The target is an Hpt domain-containing protein from uncultured Tateyamaria sp.

Target sequence: MTQDLIDTATYTELCDAMGADFVAELVNTFLEDAPNMIAALKLGASNGDVDAYRRAAHSIKSNAEVFGAAPLAKQAREMELTGLPVANPPIPTLEAIYADTVRCLRALRDA

Starting nanobody, numbered sequentially along its chain: EVQLVESGGGVVQPGGSLRLSCVASRIDYDLDIMAWYRQTPGNQRDWLATITQSGRTFYADSVKGRFTVSRDNAKNTVYLQMNSLRPEDTALYYCRDLGSGYWGQGTLVTVSS

Predicted starting complex, target first:
């Protein structure tokens, strides 16, 4: 379950470099910040603000990459590269992946 | 694509201070989660400090209290203030964008009398 959403080798290397306690705090920071990144993505889409949309997608991608959250990073990268579409930005798809990613990150932090 | 450039290294005496800078090449990007590392010859790069987009900071025990990481997002720049420098702080210092995985080229700090 967690292996599909988080590359555990990447997560373990981060823990080896920084220590598990610091990585847990970094996870906590991401979980606090990510809702704001998603809100910025939605606001950018709602306002037709292509730059705000792309920057928010970039932030989500970059944070996901830190922890090895590959599906979340991939979805965010596709949104960053393609930009704000005329209709139906794939925000619900991103949110679904994010929800599963959060569950996996909490499990890794708490293990 | 982000290119990172460190600067501010040099030669200082023990007890001295230096401030390192790391500049991202793209002014239209906010910096990601950024970290500082250092490396001595024949050794792995050691993590020193991390700063998040929101400004939260984390430090390795070896530098806590002596080093301070900070950022100026308007200038697309991250800083490492190094105080009370010791000869064992002599190393090549790198910044890294933890999201992209890119490293800078490094800036040399030498602490010697």
């Amino acid at each position: 379950m967690t292996q599909d959403l988080i590359d555990t080798a990447t997560y373990t290397e981060l823990c080896d470099a920084m220590g598990a306690d610091f990585v847990a705090e970094l996870v906590n920071t991401f979980l606090e910040d990510a809702p704001n990144m998603i809100a910025a993505l939605k606001l950018g889409a709602s306002n037709g603000d292509v730059d705000a949309y792309r920057r928010a997608a970039h932030s989500i991608k970059s944070n996901a990459e830190v922890f090895g959250a590959a599906p979340l990073a991939k979805q965010a990268r596709e949104m960053e590269l393609t930009g704000l579409p005329v209709a139906n930005p794939p925000i619900p798809t991103l949110e679904a992946i994010y929800a599963d990613t959060v569950r996996c990150l909490r499990a890794l932090r708490d293990a | 694509e982000v290119q990172l450039v460190e600067s501010g290294g040099g030669v200082v005496q023990p007890g001295g201070s230096l401030r390192l800078s790391c500049v991202a090449s793209r002014i239209d990007y906010d910096l990601d989660i950024m970290a500082w590392y250092r490396q001595t010859p024949g050794n792995q790069r050691d993590w020193l400090a991390t700063i998040t987009q929101s400004g939260r900071t984390f430090y390795a025990d070896s530098v806590k209290g002596r080093f301070t990481v900070s950022r100026d997002n308007a200038k697309n720049t991250v800083y490492l203030q190094m105080n009370s420098l010791r000869p064992e702080d002599t190393a090549l210092y790198y910044c890294r964008d933890l999201g992209s995985g890119y490293w800078g080229q490094g800036t040399l700090v030498t602490v010697s009398s």

All structures and binding outcomes here are predictions, with no laboratory measurements behind them.

## Mutant 1: T52I

The T52I swap replaced Thr52 in the binder's CDR2, which rested against the target's Thr29. Predicted binding was weaker than for the starting design. Isoleucine only grazed target residues Leu26, Thr29 and Asp33, suggesting that the larger side chain found no snug fit in this pose.

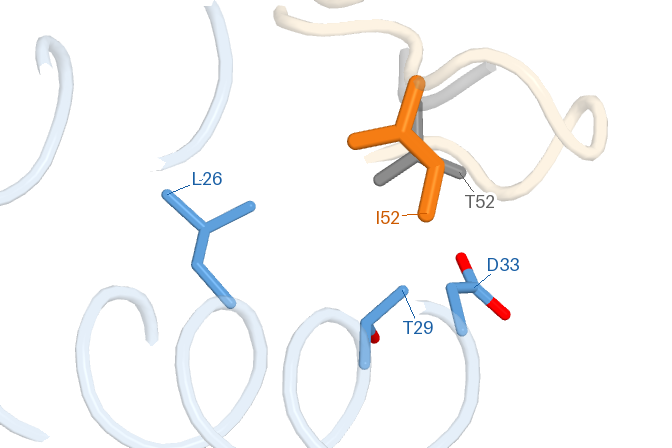
T52I beside target Leu26, Thr29 and Asp33, with the old side chain in gray, the new one in orange and target residues in blue. In every panel, a dashed line is a polar contact in that particular model; the text counts only contacts that most of the models share.

## Mutant 2: Y29H

In CDR1, Y29H exchanged a tyrosine that lay against the target's His58 for a smaller ring. The calculation disfavored it. Histidine made no lasting contact, although binder Ile33 and Gln53 both reached target Asn63. The lost tyrosine packing may have mattered, but the contacts did not establish a cause.

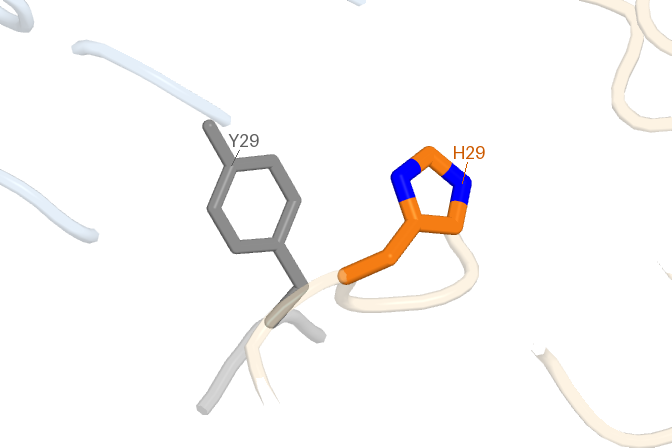
Y29H, with the old binder overlaid on the new pose and no target residue near enough to draw.

## Mutant 3: Y29N

Y29N replaced the same tyrosine, the partner of target His58, with a small amide. This was predicted to be neutral, and the starting design remained the running best. Asparagine had no steady contact either, while binder Gln53 again hydrogen-bonded to target Asn63. The tyrosine thus seemed dispensable, and its loss alone could not explain the histidine result.

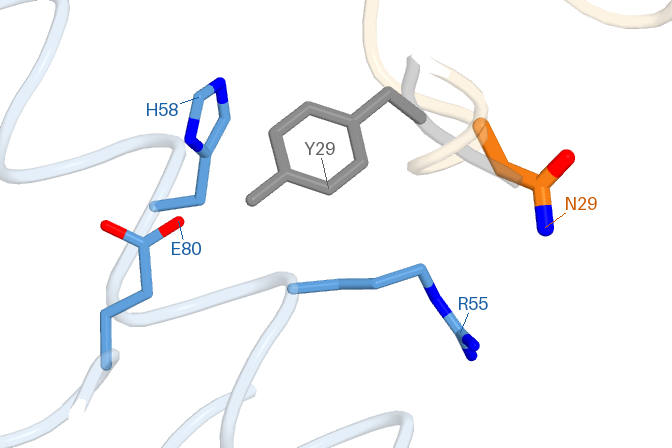
Y29N with target Arg55, His58 and Glu80.

## Mutant 4: D28G

D28G removed the side chain of CDR1's Asp28, which had no regular partner on the target. The swap was predicted to be deleterious. Glycine had no partner either, so the contacts offered no explanation, though added flexibility may have unsettled the loop.

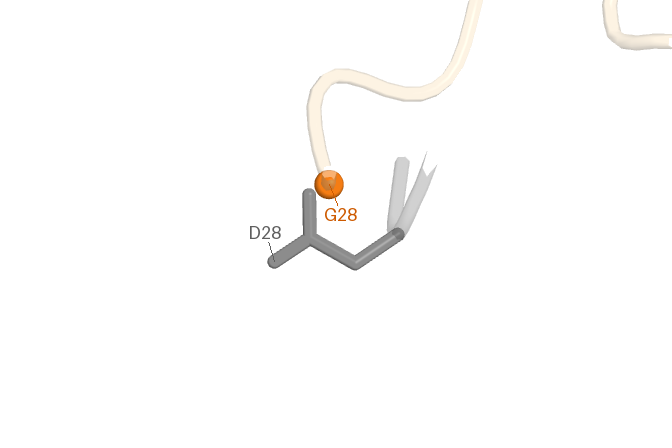
D28G, with the old binder overlaid on the new pose and no target residue within drawing range.

## Mutant 5: G99S

G99S gave a side chain to CDR3's Gly99, which only brushed target Ser62, Glu65 and Val66. Predicted binding was stronger, and this mutant became the running best. The new serine nestled against target Ser62, probably filling a small gap beside the helix. Elsewhere, binder Tyr29 reached target Glu80, and binder Gln53 hydrogen-bonded to target Asn63.

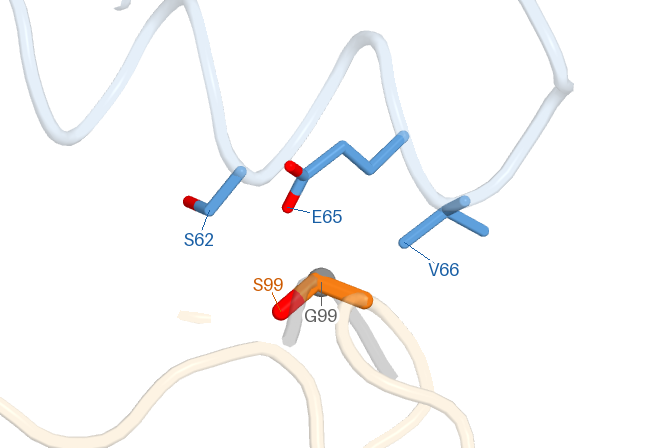
G99S with target Ser62, Glu65 and Val66.

## Mutant 6: D32N, I33N and T52I

This mutant combined D32N and I33N in CDR1 with T52I in CDR2. In the running best, Asp32 hydrogen-bonded to target His58, Ile33 leaned on target Val66, and Thr52 skimmed target Leu26 and Thr29. The combination was predicted to be advantageous, and all three swaps were carried forward.

Asn33 kept the Val66 contact and added a hydrogen bond to target Asn63, a natural pairing because amides both donate and accept such bonds. Ile52 settled on target Thr29, while Asn32 only grazed target His58 and Ser62. Binder Asp30 took over His58 as Tyr29 let go of the target, and framework Tyr37 met target Ala17. No single swap can take the credit, and since T52I alone had been disfavored, its effect may depend on its neighbors.

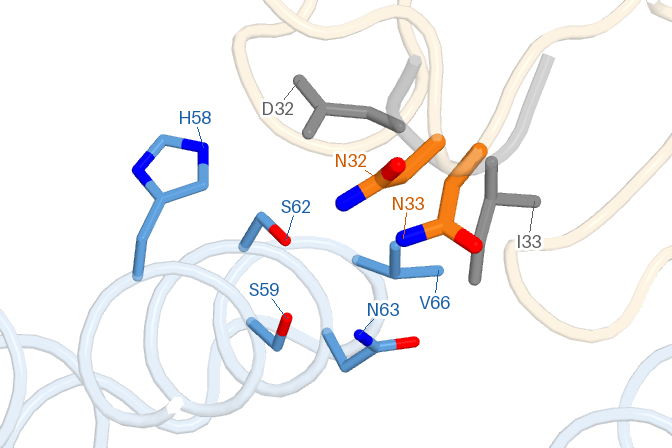
I33N and D32N with target His58, Ser59, Ser62, Asn63 and Val66.

## Mutant 7: D30E

D30E lengthened CDR1's Asp30, which now both packed against and hydrogen-bonded to target His58. Predicted binding weakened. Glutamate preserved the hydrogen bond but lost the packing. With the charge unchanged, the likely issue was reach, as the shorter acid could sit closer against the ring.

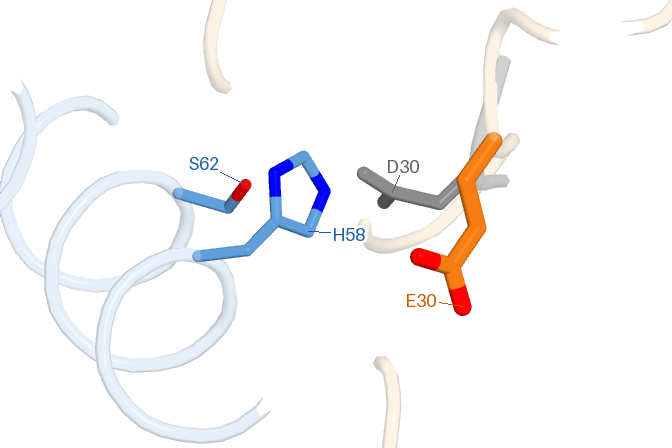
D30E with target His58 and Ser62.

## Mutant 8: R56Y

In CDR2, R56Y replaced an arginine that lay along target Thr29 and hydrogen-bonded to it. The calculation strongly disfavored the swap. Tyrosine still touched Thr29 but made no hydrogen bond, and binder Asp30 lost its packing against target His58. New hydrogen bonds from binder Asn32 and Ser54 to target Ser62 and Asp33, respectively, did not compensate. A flexible, positive side chain probably suits this acidic stretch of the target, which includes Glu25, Glu32 and Asp33.

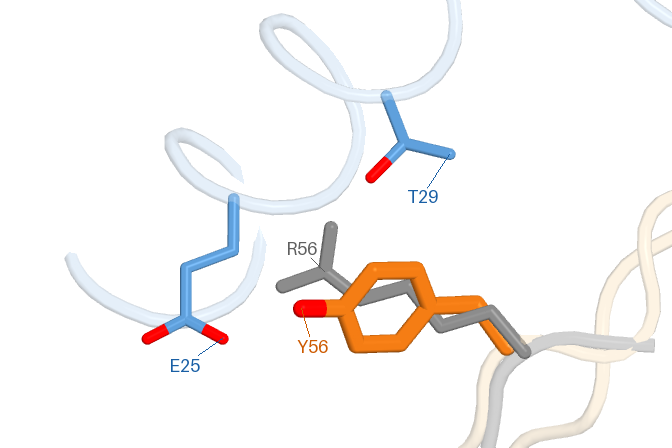
R56Y with target Glu25 and Thr29.

## Mutant 9: N32Y, N33I and S100K

N32Y, N33I and S100K came together. Binder Asn32 had lightly touched target His58 and Ser62, Asn33 had engaged target Asn63 and Val66, and CDR3's Ser100 had no steady partner. Predicted binding was far weaker, and the complex was too uncertain to read contacts from. Losing the amide at position 33 while adding bulk next door could have contributed, but the swaps' effects could not be separated.

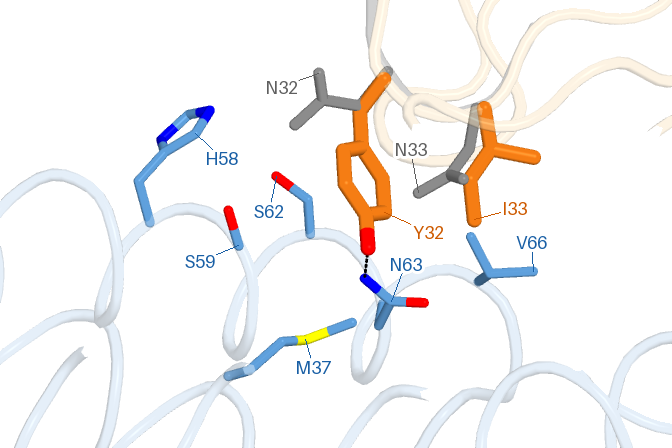
N32Y and N33I with target Met37, His58, Ser59, Ser62, Asn63 and Val66.

## Mutant 10: D30M, N33F and S99D

D30M, N33F and S99D each changed a hydrogen-bonding binder residue: Asp30 bonded to target His58, Asn33 to target Asn63, and Ser99 to the backbone of target Ser62. Together they were predicted to be highly damaging. No reliable binding arrangement emerged. Methionine and phenylalanine are poor substitutes for polar partners, so several links may have failed at once.

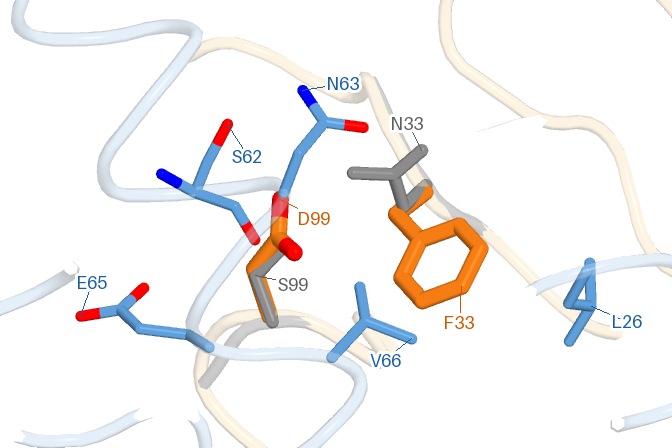
S99D and N33F, overlaid on the earlier design's pose, with target Leu26, Ser62, Asn63, Glu65 and Val66.

## Mutant 11: I52L, Y59W and S99W

I52L and Y59W in CDR2 were joined by S99W in CDR3. Ile52 had rested on target Thr29, Tyr59 had brushed target Phe22, and Ser99 had sat against target Ser62. This set was heavily disfavored by the calculation, which could not place the binder with confidence. Tryptophan in serine's small space was a plausible culprit, though it was not tested alone.

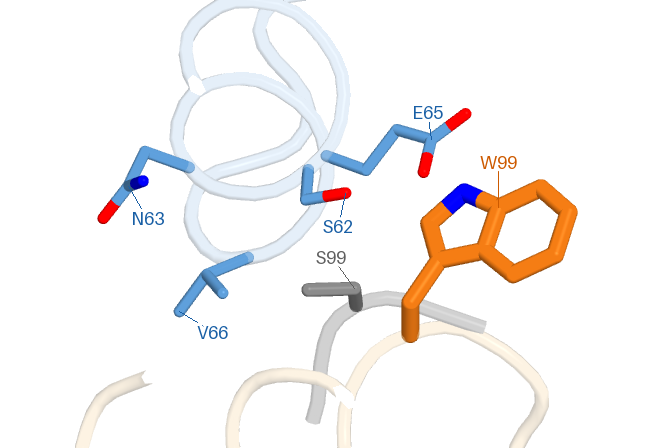
S99W with target Ser62, Asn63, Glu65 and Val66.

## Mutant 12: L98Y

L98Y altered CDR3's Leu98, which sat against the hydrophobic target residues Met18 and Val66. Predicted binding became much weaker. There was no trustworthy pose to inspect, but a long, rigid ring with a polar tip probably fitted poorly in a nonpolar patch that accommodated leucine.

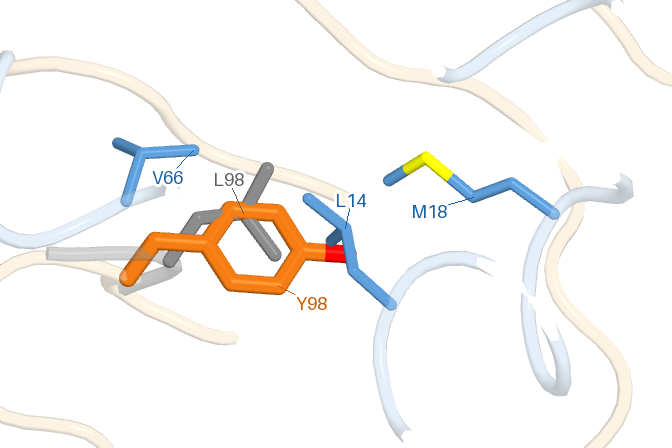
L98Y, overlaid on the earlier design's pose, with target Leu14, Met18 and Val66.

## Mutant 13: N32S, T50V and S99T

N32S, T50V and S99T put one swap in each CDR. Asn32 had grazed target His58 and Ser62, Thr50 had grazed target Met18 and Leu26, and Ser99 had held target Ser62. The trio was predicted to be deleterious.

Ser32 had no lasting contact, but Val50 met target Phe22, and Thr99 kept serine's interactions while also touching target Glu65. Binder Asp30, Trp47 and Phe58 gained contacts too. These gains left the outcome unexplained, a reminder that a busier interface need not be a better one.

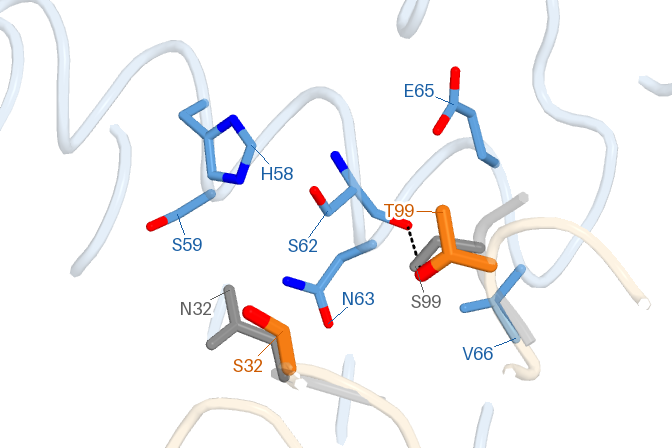
S99T and N32S with target His58, Ser59, Ser62, Asn63, Glu65 and Val66.

## Mutant 14: L98M

L98M put an unbranched side chain in place of the leucine touching target Met18 and Val66. It was predicted to be tolerated, with no clear gain, so the running best kept leucine. Methionine retained only the Val66 contact, and its flexible, nonpolar chain may have fitted where tyrosine could not. CDR1 also shifted: Asp30 released target His58, Tyr29 settled against target Arg55 and His58, and Asp28 approached the like-charged target Glu80.

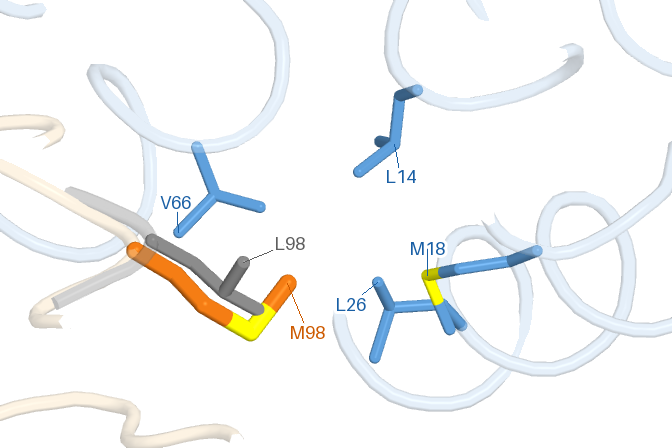
L98M with target Leu14, Met18, Leu26 and Val66.

## Mutant 15: N33T, S54N and R56Q

N33T, S54N and R56Q changed binder Asn33, bonded to target Asn63; Ser54, just within reach of target Asp33; and Arg56, bonded to target Thr29. Predicted binding was weaker.

Asn54 gained a hydrogen bond to target Asp33, but binder Thr33 and Gln56 merely skimmed target Val66 and Thr29, respectively. Binder Asp30 and Tyr37 also lost their contacts, while Tyr29 moved onto target Arg54 and Arg55. The new bond apparently could not offset the losses, though no one swap could be blamed.

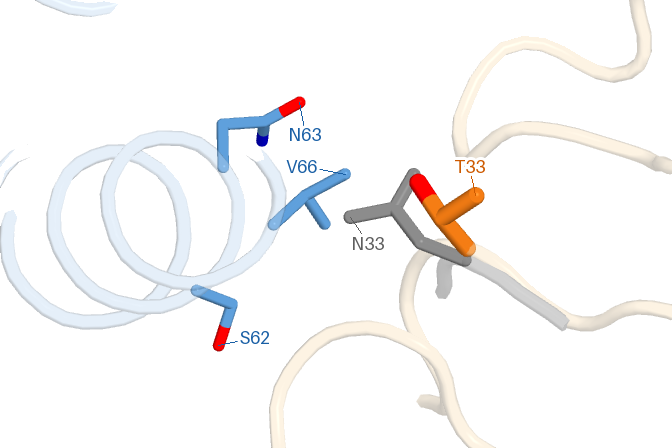
N33T with target Ser62, Asn63 and Val66.

## Mutant 16: S99L

S99L replaced the CDR3 serine that lay against target Ser62 and hydrogen-bonded to its backbone. The swap was predicted to be severely damaging, and it yielded no dependable model of the complex. Leucine is bulkier and lacks a hydroxyl, so the result supported the idea of a tight site suited to a small polar residue.

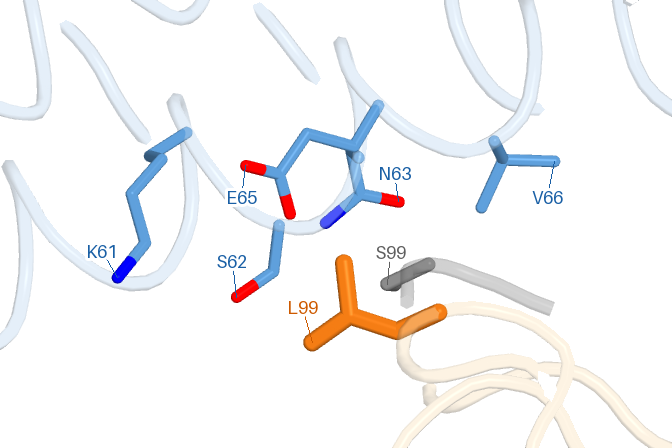
S99L with target Lys61, Ser62, Asn63, Glu65 and Val66.

## Mutant 17: N33D

N33D turned the CDR1 amide that engaged target Asn63 and Val66 into an acid of nearly the same shape. Predicted binding was far weaker. Aspartate lost the Asn63 bond and hardly reached Val66. Binder Ser99 lost its bond to the target backbone, and Asp30 gave way to Tyr29 at target His58. Aspartate's charged side chain cannot donate a hydrogen bond and is costly to bury, either of which could explain the result.

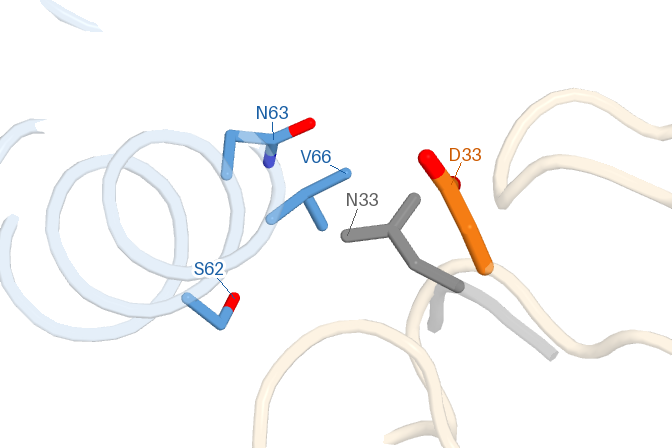
N33D with target Ser62, Asn63 and Val66.

## What this target wants from a binder

The overall best was mutant 6, carrying D32N, I33N and T52I on top of G99S. Its predicted binding was far stronger than the starting design's, and its interface was modelled with confidence.

Final sequence: EVQLVESGGGVVQPGGSLRLSCVASRIDYDLNNMAWYRQTPGNQRDWLATIIQSGRTFYADSVKGRFTVSRDNAKNTVYLQMNSLRPEDTALYYCRDLSSGYWGQGTLVTVSS

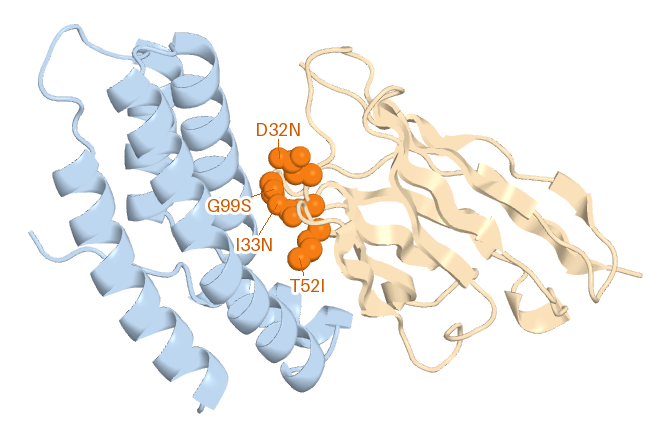
The whole final complex, with the target in pale blue, the binder in pale orange and side chains that differ from the start as orange spheres.

Along the target helix from His58 to Val66, the predictions favored compact polar binder residues: serine at 99 against target Ser62, neutral asparagine at 33 against target Asn63 and Val66, and aspartate over glutamate at 30 beside target His58. Binder Gln53 added hydrogen bonds to target Ser59 and Asn63. Around target Thr29 and its acidic neighbors, they favored arginine at 56, while isoleucine at 52 succeeded only in combination.

The target's nonpolar surface was best met by leucine or methionine at binder position 98. Binder Tyr37, Trp47 and Phe58 supplied aromatic packing across target Ala17, Met18, Phe22, Glu25 and Leu26, although none was varied.

The swaps the predictions most clearly warned against were bulky leucine at 99, tyrosine at 98 or 56, and a negative charge at 33.